# Reshaping an antibody Fv against a mycobacterial ANTAR domain-containing protein

The target is an ANTAR domain-containing protein from Mycobacteriaceae.

Target sequence: MEGLIAERLTGITEQRAVIEQAKGMLMLIHDIDADQAFELLKWRSQDTNTKLRPLAEQLVAEFRQLSGNALLPSKEVFERRLMTIHQRVDKSKDLATEG

Starting antibody, with VH and VL each numbered sequentially: VH: EVQLLESGGGVVQPGGSLRLSCAASGFKRNPLSMNWVRQAPGRGLEWVSAIFSGVDVTYYADSVKGRFTISRDNSKNTLYLQMNSLRAEDTAVYYCAKLPYGSKFYESPDGKDYWGQGTLVTVSS VL: DIVMTQSPLSLPVTPGEPASISCRSSQSLVDGDDDNYLDWYLQKPGQSPQLLIYLASNRASGVPDRFSGSGSGTDFTLKISRVEAEDVGVYYCMQNLRRLLTFGQGTRLEIK

The predicted pose of the binder on its target:
């Protein structure tokens, strides 16, 4: 019982952490506040019928790759990645469109 | 204080056109999205159209698609709805609105929506 | 489109009594973050709509605690624990899960 509760709490913390990481990246790159960063993520989720957490996970992974050891790419590079990011999310996301 | 003020409503014949405006003030940052919602006399609310971000990605209810065009001018903080080929069923009070977002994993964004007072469009012969 | 169906459509209530409004969606309103994307609005006579509840159960800023929302998936309920005269108006549920946004037909609450 305690182990199951701990696993649940860890999962909640990890889900929250990745969405906050994505918000932070969007805030910096697009010069928007935290509420707007969440609205942007939710907009992409709604427009593409892709669940929010998988979107955030993919965004963090791709934006980190873009920012490697070089100077940050232009905002347009990040915007293009954001607009197509849903295409690289696991197919299990397609189940969200049935709701 | 955030305020939304619609204008441009009036009486027009079927097949006619009107352009609605919504002047926005008091936002600390330009909203990422804005909406038009209408309400026919004695009827319920119907979402009509939305516009998102600076590249102006737009959305329309099927009932108005191809006839209505949403746009905005961020330099004037003004939202527009160009309504062409108007029909009797388009008769309604038209509201501009900033609708909420939210997630239980984040602090509430203030839990607040913003609506204008509405402007009446009457389409009659 | 997600169809939102409210009942009752007309709700006469004696002041001080509770009221309950039901909203059913044609599809689940749960997103991958386990939130239910269902909002409730009140339109008082002669006024613009105003948000009461977001994400099924969270009260909007300034909304009295006599208003509460519950439900999940496809079935949602708005409750008013003790109706006051200022609560008169039309109540709408709205799904905020998918484009295009859709409202229920409205429930007109009136004082008997």
């Amino acid at each position: 019982m305690e182990g199951l509760i701990a696993e649940r709490l860890t999962g909640i913390t990890e889900q929250r952490a990745v969405i906050e990481q994505a918000k932070g990246m969007l805030m910096l790159i697009h010069d928007i506040d935290a509420d707007q960063a969440f609205e942007l993520l939710k907009w992409r989720s709604q427009d593409t019928n892709t669940k929010l957490r998988p979107l955030a996970e993919q965004l963090v992974a791709e934006f980190r790759q873009l920012s490697g050891n070089a100077l940050l790419p232009s905002k347009e590079v990040f915007e293009r990645r954001l607009m197509t990011i849903h295409q690289r999310v696991d197919k299990s996301k397609d189940l969200a469109t049935e709701g | 204080e955030v305020q939304l003020l619609e204008s441009g409503g009036g009486v027009v014949q079927p097949g006619g056109s009107l352009r609605l405006s919504c002047a926005a003030s008091g936002f600390k940052r330009n909203p990422l999205s804005m909406n038009w919602v209408r309400q026919a006399p004695g009827r319920g609310l119907e979402w009509v159209s939305a516009i998102f971000s600076g590249v102006d990605v737009t959305y329309y209810a099927d009932s108005v698609k191809g006839r209505f065009t949403i746009s905005r001018d961020n330099s004037k903080n003004t939202l527009y709805l160009q309504m062409n080929s108007l029909r009797a069923e388009d008769t309604a009070v038209y509201y501009c609105a900033k609708l909420p977002y939210g997630s239980k994993f984040y602090e509430s964004p203030d839990g607040k929506d913003y609506w204008g007072q509405g402007t009446l469009v009457t389409v009659s012969s | 489109d997600i169809v939102m169906t409210q009942s009752p459509l007309s709700l006469p209530v004696t002041p001080g009594e509770p009221a309950s409004i039901s909203c059913r969606s044609s599809q689940s309103l749960v997103d991958g973050d386990d939130d239910n994307y269902l909002d409730w609005y009140l339109q008082k006579p002669g006024q613009s709509p105003q948000l009461l509840i977001y994400l099924a159960s969270n009260r909007a800023s300034g909304v009295p605690d006599r208003f509460s929302g519950s439900g999940s998936g496809t079935d949602f309920t708005l409750k008013i624990s003790r109706v006051e005269a200022e609560d008169v108006g039309v109540y709408y549920c709205m799904q905020n899960l998918r484009r295009l946004l859709t409202f229920g037909q409205g429930t007109r609450l009136e004082i008997k």

The structures are computed models, and the outcomes come from predicted interface scores rather than measured affinities, so whether any of these designs really binds is unknown.

## The D31–D33 loop and the acidic helix beside it

The first mutant combined R29L in CDR-H1 with F52W in CDR-H2, both in VH. It underperformed the starting design in silico and was set aside. In the starting model, VH R29 reached the target's D31–D33 loop, with a salt bridge to D33, while VH F52 packed against target W43. The mutant's own contacts could not be placed reliably. Leucine has no charge to offer D33, which probably contributed, but the pair does not show what F52W did alone.

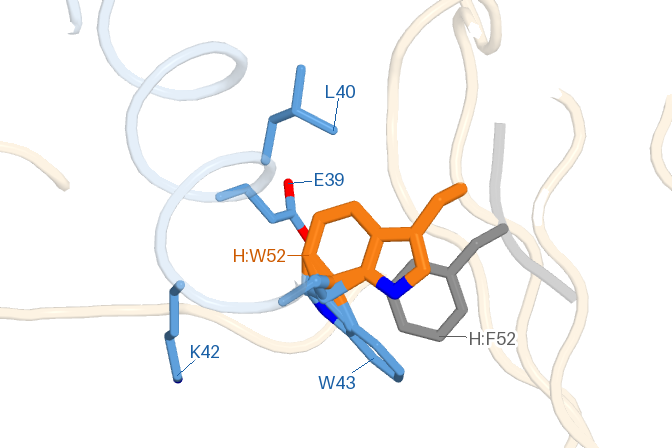
Close-up of VH F52W near target residues E39, L40, K42 and W43, with the old side chain in gray, the new one in orange and the target in blue. Each close-up shows one of several predicted models, with close polar atoms joined by dashes; some don't hold up in repeat predictions, and the text doesn't count them.

The next mutant changed two CDR-H3 residues of VH, K98G and Y106Q. It was predicted to bind more weakly than the running best, still the starting design. K98 had formed a salt bridge with target E39, and Y106 had packed on target I19, E20 and F38. Glycine has no side chain with which to answer E39's negative charge, a likely part of the loss. No dependable model showed where Q106 went.

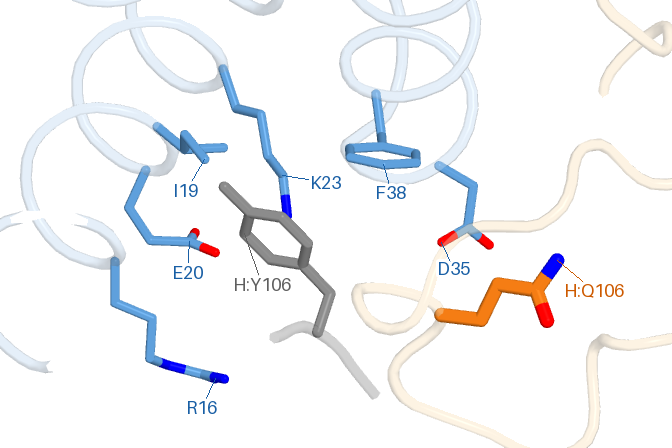
Close-up of VH Y106Q, laid onto the earlier design's pose, with target residues R16, I19, E20, K23, D35 and F38.

A third mutant paired VH R29H with D31P in CDR-L1 of VL. These changes were expected to reduce affinity, and the starting design remained the reference. VL D31 had made a salt bridge with target K42, on the helix next to the loop that VH R29 engages. Histidine is a less dependable positive charge than arginine, and proline carries none, so weakened charge pairing is a reasonable inference. The new contacts themselves were unresolved.

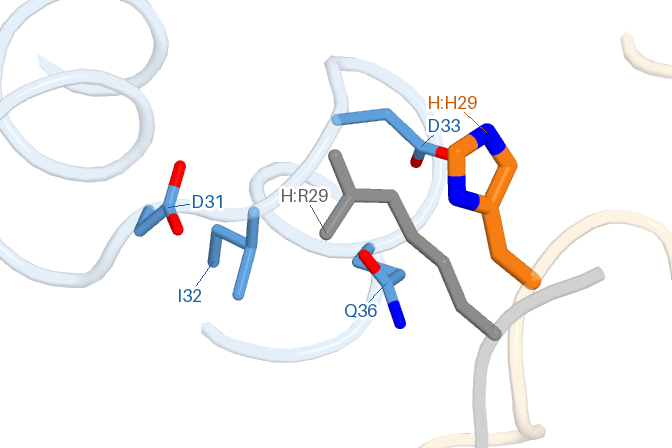
Close-up of VH R29H with target residues D31, I32, D33 and Q36.

## W43 and the neighbouring helix surface

VH F52I and VH F105Y came together in the following mutant, which underperformed the running best in silico. F52 had been packing on target W43 from CDR-H2. F105, in CDR-H3, had packed on target Q15 and R16, and its backbone had hydrogen-bonded to R16. Isoleucine keeps some greasy surface but loses the aromatic ring facing W43, which may have mattered. The model gave no trustworthy view of either replacement, and the changes were not carried forward.

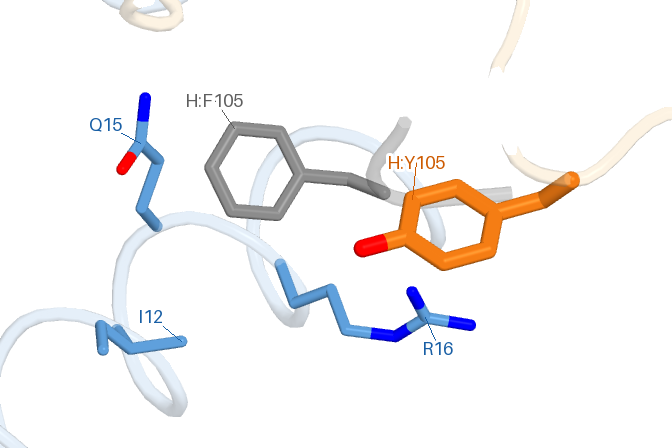
Close-up of VH F105Y, laid onto the earlier design's pose, with target residues I12, Q15 and R16.

Next came VH Y59P in CDR-H2 with VL D31S in CDR-L1. This mutant too was predicted to bind less tightly, leaving the starting design in place. VH Y59 had hydrogen-bonded to target W43 and D47, and VL D31 had paired with target K42. Proline's side chain cannot form those hydrogen bonds, and serine is uncharged. Losing polar partners on both sides of the helix is a plausible cause, though the mutant's interface was not confidently modelled.

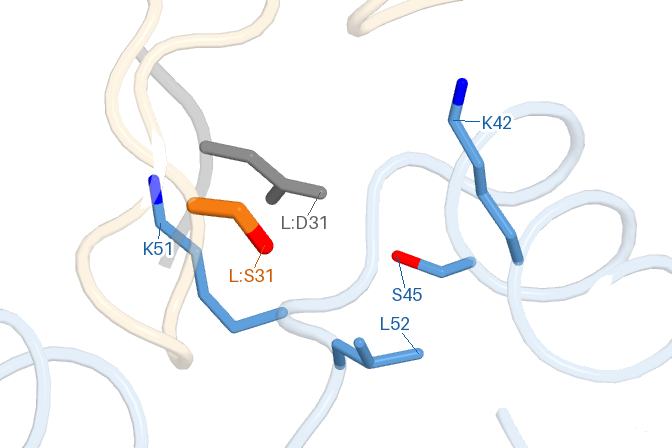
Close-up of VL D31S with target residues K42, S45, K51 and L52.

## CDR-H1 position 32 and the CDR-H3 tip

The next mutant carried VH L32I in CDR-H1 and VH F105L in CDR-H3. It outperformed the starting design in silico by a large margin and became the running best. I32 kept the contacts of L32, packing on target Q36, E39 and L40, so that swap has no visible explanation. L105 moved away from target Q15 and R16 to pack on target L52, a match of two aliphatic side chains that may have helped. Elsewhere, VH S103 now packed on target K42, and VL D35 formed a salt bridge with it. Both changes were kept, with the credit shared.

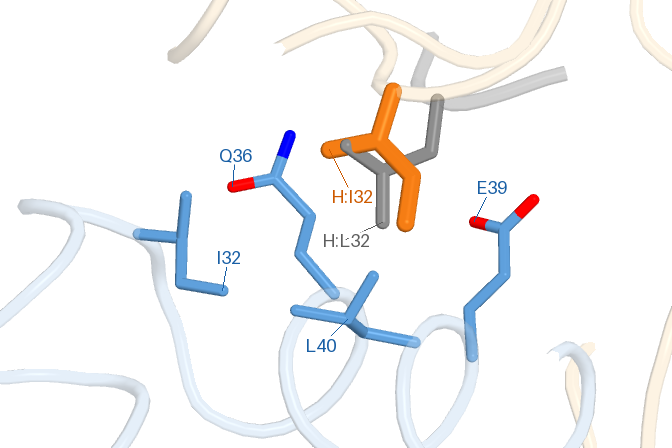
Close-up of VH L32I with target residues I32, Q36, E39 and L40.

On this new background, VH S103Q and VH Y106H were tried together in CDR-H3. The mutant was expected to have lower affinity than the running best, so neither change was retained. S103 had packed on target F38 and K42; Q103 made only slight contact with F38. Y106 had packed on target I19, E20 and F38 and hydrogen-bonded to E20, whereas H106 merely grazed target D35. Weaker coverage of F38 is the likeliest common thread. VH R29 also lost its packing on target D33.

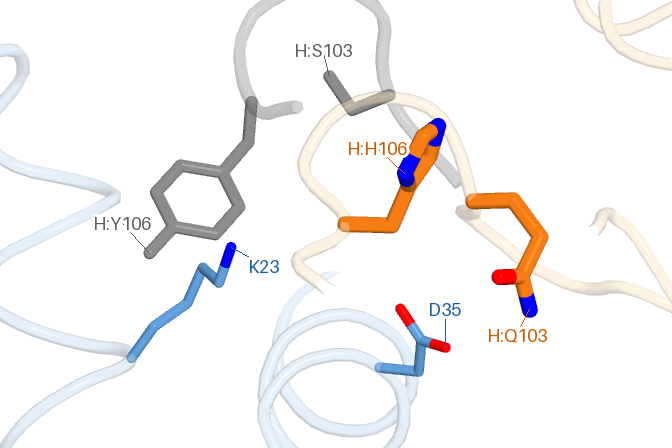
Close-up of VH Y106H and S103Q, with the old binder laid onto the new pose and target residues K23 and D35 drawn.

A further CDR-H3 mutant combined VH Y101V with VH Y106N. Its predicted binding was essentially level with the running best, which stayed as it was. V101 lost a side-chain hydrogen bond to the backbone of target D35 but kept packing on target F38 and E39 and added K42. N106 gave up target I19 and E20, yet still packed on F38 and hydrogen-bonded to target K23. With VH L105 now also touching I19, the new contacts may have offset those lost.

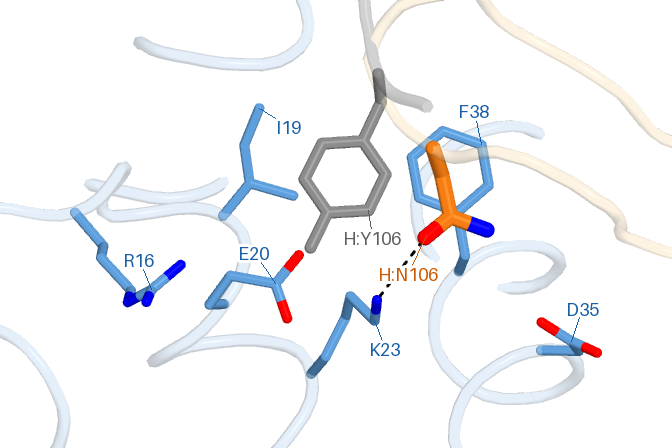
Close-up of VH Y106N with target residues R16, I19, E20, K23, D35 and F38.

## CDR-L1 at K42 and CDR-H1 at the acidic loop

In VL, D33Y and Y37T changed two CDR-L1 residues at once. The mutant was predicted to bind more weakly, and the running best was unchanged. D33 had made a salt bridge with target K42, hydrogen-bonded to the backbone of L52 and packed on L52. Y33 packed on target F38 and L52 instead. Y37 had hydrogen-bonded to K42 and packed on K42 and Q46, while T37 hardly reached Q46. The pair therefore took both polar contacts away from K42, a probable weakness even though the backbone of VH G102 gained a hydrogen bond there.

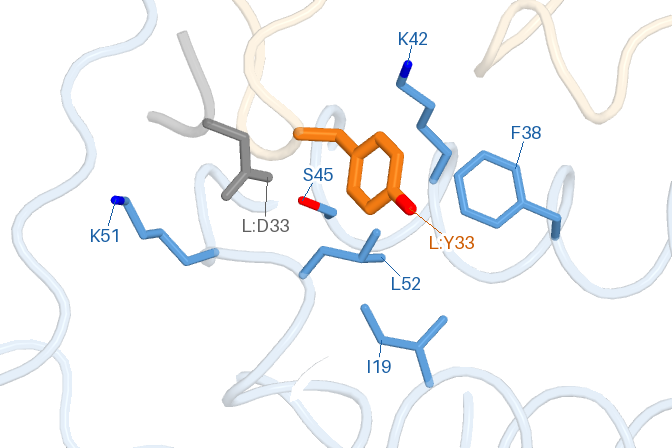
Close-up of VL D33Y with target residues I19, F38, K42, S45, K51 and L52.

VH R29P in CDR-H1 was then joined with VH Y101G in CDR-H3. The result fell far below the running best in silico and was dropped. In that model, R29 made a salt bridge with target D31, hydrogen-bonded to its backbone and packed on target I32, D33 and Q36. Y101 hydrogen-bonded to the backbone of D35 and packed on F38 and E39. Proline lacks the positive charge suited to this acidic loop, and glycine has no side chain to cover F38. No reliable contacts were available for the mutant.

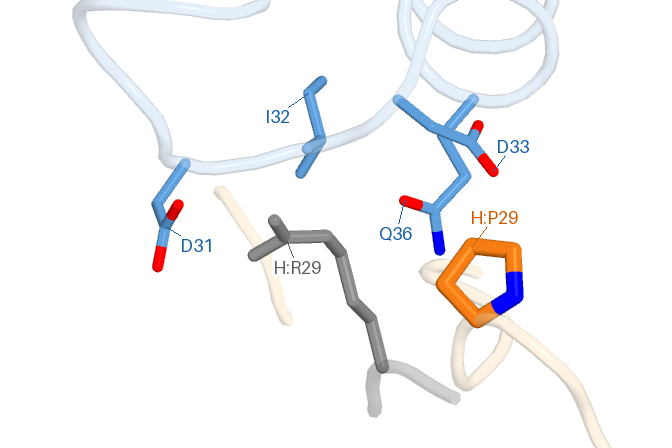
Close-up of VH R29P with target residues D31, I32, D33 and Q36.

## CDR-H2 around W43 and M83

The following mutant placed V55F in CDR-H2 of VH and Y37E in CDR-L1 of VL. It was predicted to bind more tightly than the running best, a plain improvement, and replaced it. V55 had packed on target W43, E79 and M83; F55 covered those and added L40 and L82. E37 exchanged tyrosine's contacts for a salt bridge with target K42 and a hydrogen bond to Q46. Greater hydrophobic coverage and a better-matched charge may both have contributed, but the two were not separated. There were trade-offs: VL D33 lost its salt bridge with K42, and VH S103 its packing there.

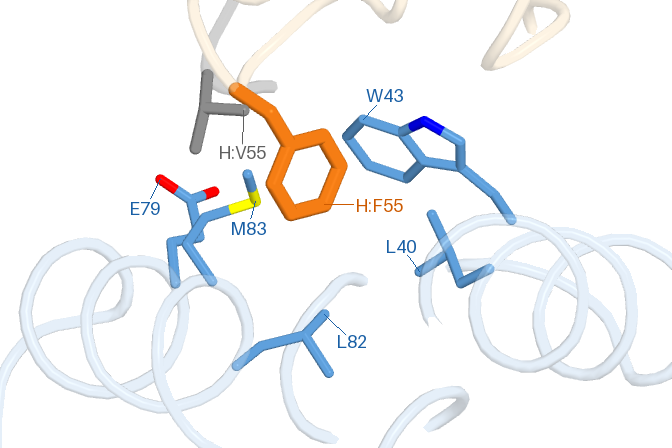
Close-up of VH V55F with target residues L40, W43, E79, L82 and M83.

VH V57F in CDR-H2 and VH Y106L in CDR-H3 were next introduced together. This mutant underperformed the new running best in silico, so both were discarded. F57 kept V57's packing on target W43 and added M83. L106 retained only F38, where Y106 had hydrogen-bonded to target Q15 and packed on Q15, R16, I19, F38 and L52. VH Y101 also lost its hydrogen bond to the backbone of D35. The extra contact from F57 evidently did not compensate, but the pair leaves the source of the loss open.

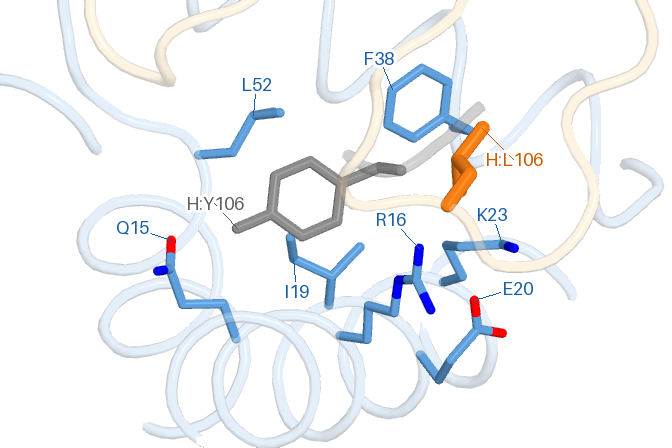
Close-up of VH Y106L with target residues Q15, R16, I19, E20, K23, F38 and L52.

Another VH mutant brought S33A in CDR-H1 together with F52S in CDR-H2. Its predicted binding was far weaker, and the running best stood. S33 had hydrogen-bonded to target E39; A33 packed on W43 instead. S52 still touched W43, but with a much smaller side chain than phenylalanine's. Nearby, VH F55 lost L40 and W43 and shifted toward target R80. Replacing a large aromatic with a small polar residue beside W43 probably disturbed this hydrophobic patch, although S33A may share the blame.

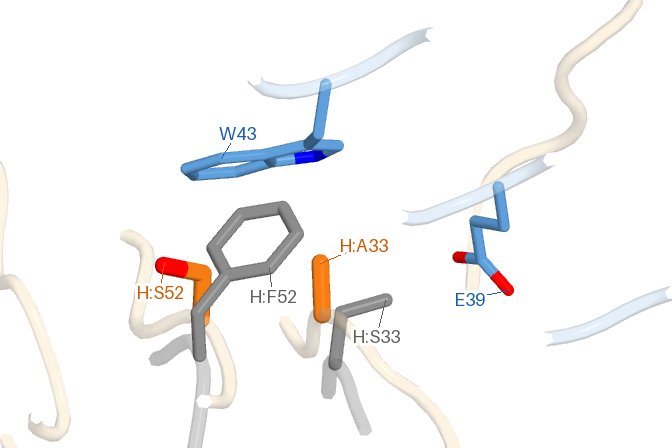
Close-up of VH F52S and S33A with target residues E39 and W43.

## CDR-H3 beside the CDR-L1 loop

Y106L returned in VH, this time with D33E in CDR-L1 of VL. The mutant was predicted to bind about as tightly as the running best, which was left unchanged. L106 again packed only on target F38. E33 kept D33's hydrogen bond to the backbone of target L52 and its packing on L52, but lost K51. Since Y106L was tolerated here, it need not be costly by itself, which casts more suspicion on V57F in the earlier pairing without proving it.

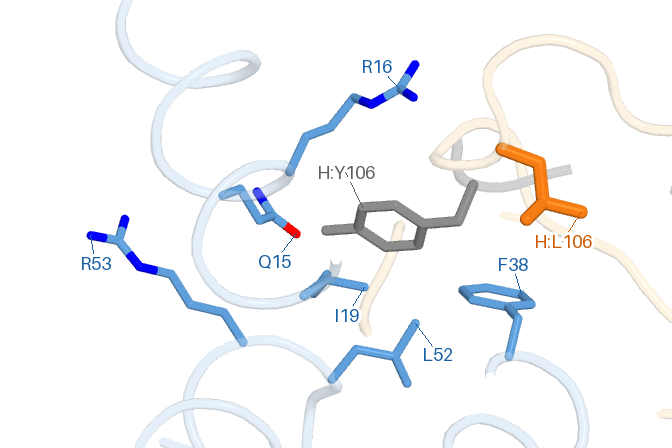
Close-up of VH Y106L with target residues Q15, R16, I19, F38, L52 and R53.

VH R29L and VH K98V removed two positively charged side chains in one mutant. A large drop in affinity was expected, and neither change was adopted. R29 had engaged target D31 through a salt bridge and a hydrogen bond to its backbone, and K98 had paired with target E39. Leucine and valine can offer hydrophobic contact but no charge, a sound inferred reason for the loss. Their actual placement remained uncertain.

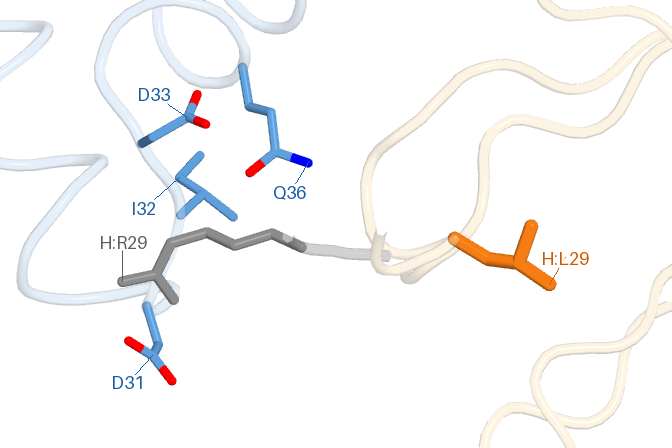
Close-up of VH R29L, laid onto the earlier design's pose, with target residues D31, I32, D33 and Q36.

The next pairing was VH I32L, a reversion in CDR-H1, with VL G32N in CDR-L1. It neither gained nor lost appreciably in silico, so the running best kept I32 and G32. L32 still packed on target E39 and L40 but no longer on Q36. N32 hydrogen-bonded to the backbone of target N49 and packed on N49 and K51, where glycine had made only marginal contact with K51. Either the two effects were small or they offset each other.

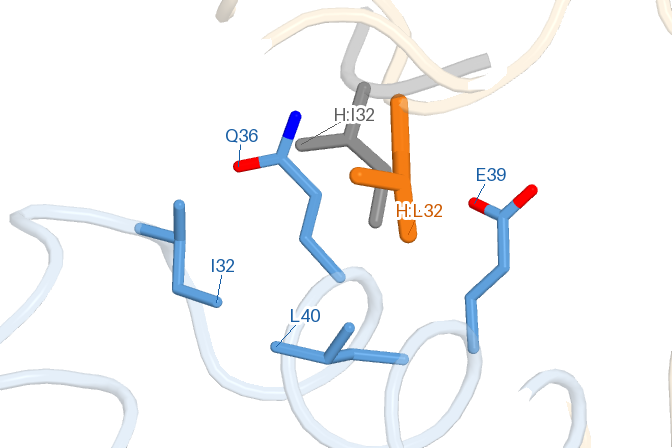
Close-up of VH I32L with target residues I32, Q36, E39 and L40.

VH Y59N in CDR-H2 was combined with VH L105I in CDR-H3. The mutant was predicted to bind far more weakly than the running best and was rejected. Y59 had hydrogen-bonded to target W43 and D47; N59 held no steady contact with the target. L105 had only skimmed Q15 and R16 in the current model, while I105 gained a backbone hydrogen bond to R16. The shorter asparagine's failure to replace tyrosine's contacts is the more visible loss, though not an isolated one.

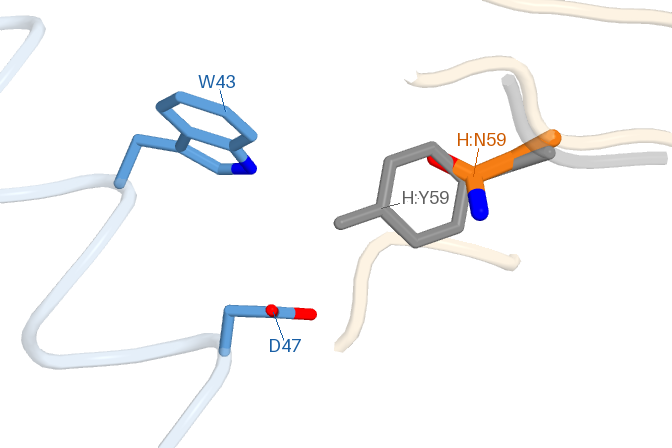
Close-up of VH Y59N with target residues W43 and D47.

VH Y106W in CDR-H3 was paired with VL L97I in CDR-L3. Predicted affinity was practically unchanged, and the running best was retained. W106 packed on target D35 and F38 but lost Y106's hydrogen bond to Q15 and its packing on Q15, R16, I19 and L52. VH L105 picked up I19 and L52, and VL R99 gained a hydrogen bond to Q46, which may have balanced the account. I97 touched Q46 as lightly as L97 had.

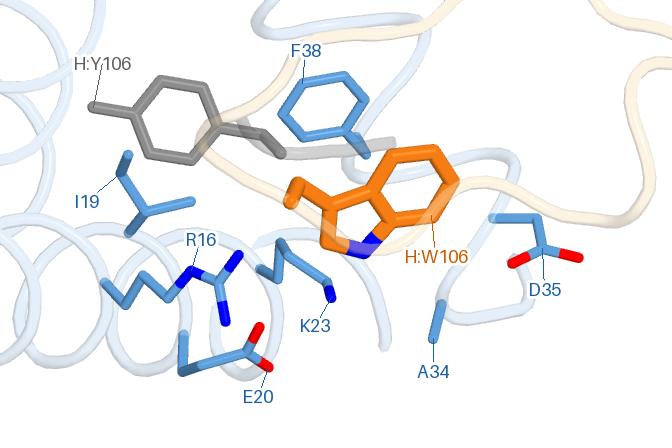
Close-up of VH Y106W with target residues R16, I19, E20, K23, A34, D35 and F38.

## The assembled interface

The best design overall carries L32I, V55F and F105L in VH and Y37E in VL. It is predicted to bind far more tightly than the starting antibody, with moderate confidence in its modelled interface.

Final antibody, VH and VL: VH: EVQLLESGGGVVQPGGSLRLSCAASGFKRNPISMNWVRQAPGRGLEWVSAIFSGFDVTYYADSVKGRFTISRDNSKNTLYLQMNSLRAEDTAVYYCAKLPYGSKLYESPDGKDYWGQGTLVTVSS VL: DIVMTQSPLSLPVTPGEPASISCRSSQSLVDGDDDNELDWYLQKPGQSPQLLIYLASNRASGVPDRFSGSGSGTDFTLKISRVEAEDVGVYYCMQNLRRLLTFGQGTRLEIK

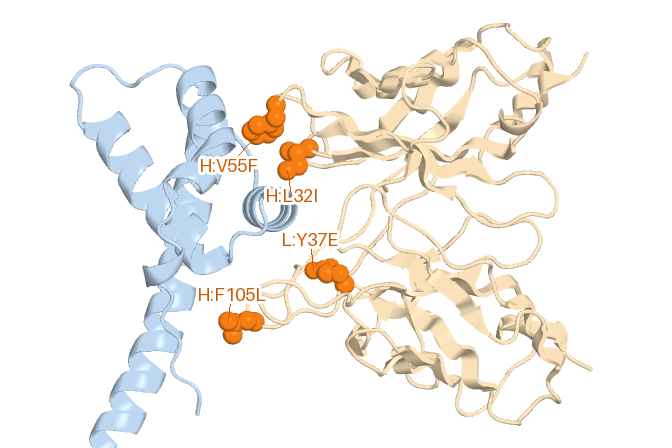
The whole final complex, with the target in pale blue, the binder in pale orange and the side chains that differ from the start shown as orange spheres.

## What this target wants from a binder

The predictions favor positive charge from VH against the target's acidic surface: R29 at the D31–D33 loop and K98 at E39. Every replacement tried at either position accompanied a loss, always with a second change, so the case is consistent rather than isolated.

Around W43, they favor keeping F52 and Y59 in VH. Tryptophan, isoleucine and serine at 52, and proline and asparagine at 59, all appeared in weaker mutants. A large hydrophobic residue at 55 looks useful for covering L40, W43, L82 and M83, whereas V57F brought no demonstrated benefit.

K42 favors negative charge from VL. Keeping D31 and using E37 fit that pattern; D33E was tolerated in its pairing, while D33Y with Y37T was not. The gain with E37 still has to be shared with V55F.

In CDR-H3, leucine at 105 is favored over the original phenylalanine, but its gain came alongside L32I. The later I32L pairing suggests that isoleucine at 32 matters little in the final background. Position 106 is more permissive: asparagine, leucine and tryptophan each appeared in a mutant that held level, and all three kept contact with F38. The safest course is to preserve the charge pairs and the aromatic cover over W43, and to explore position 106 with F38 still covered.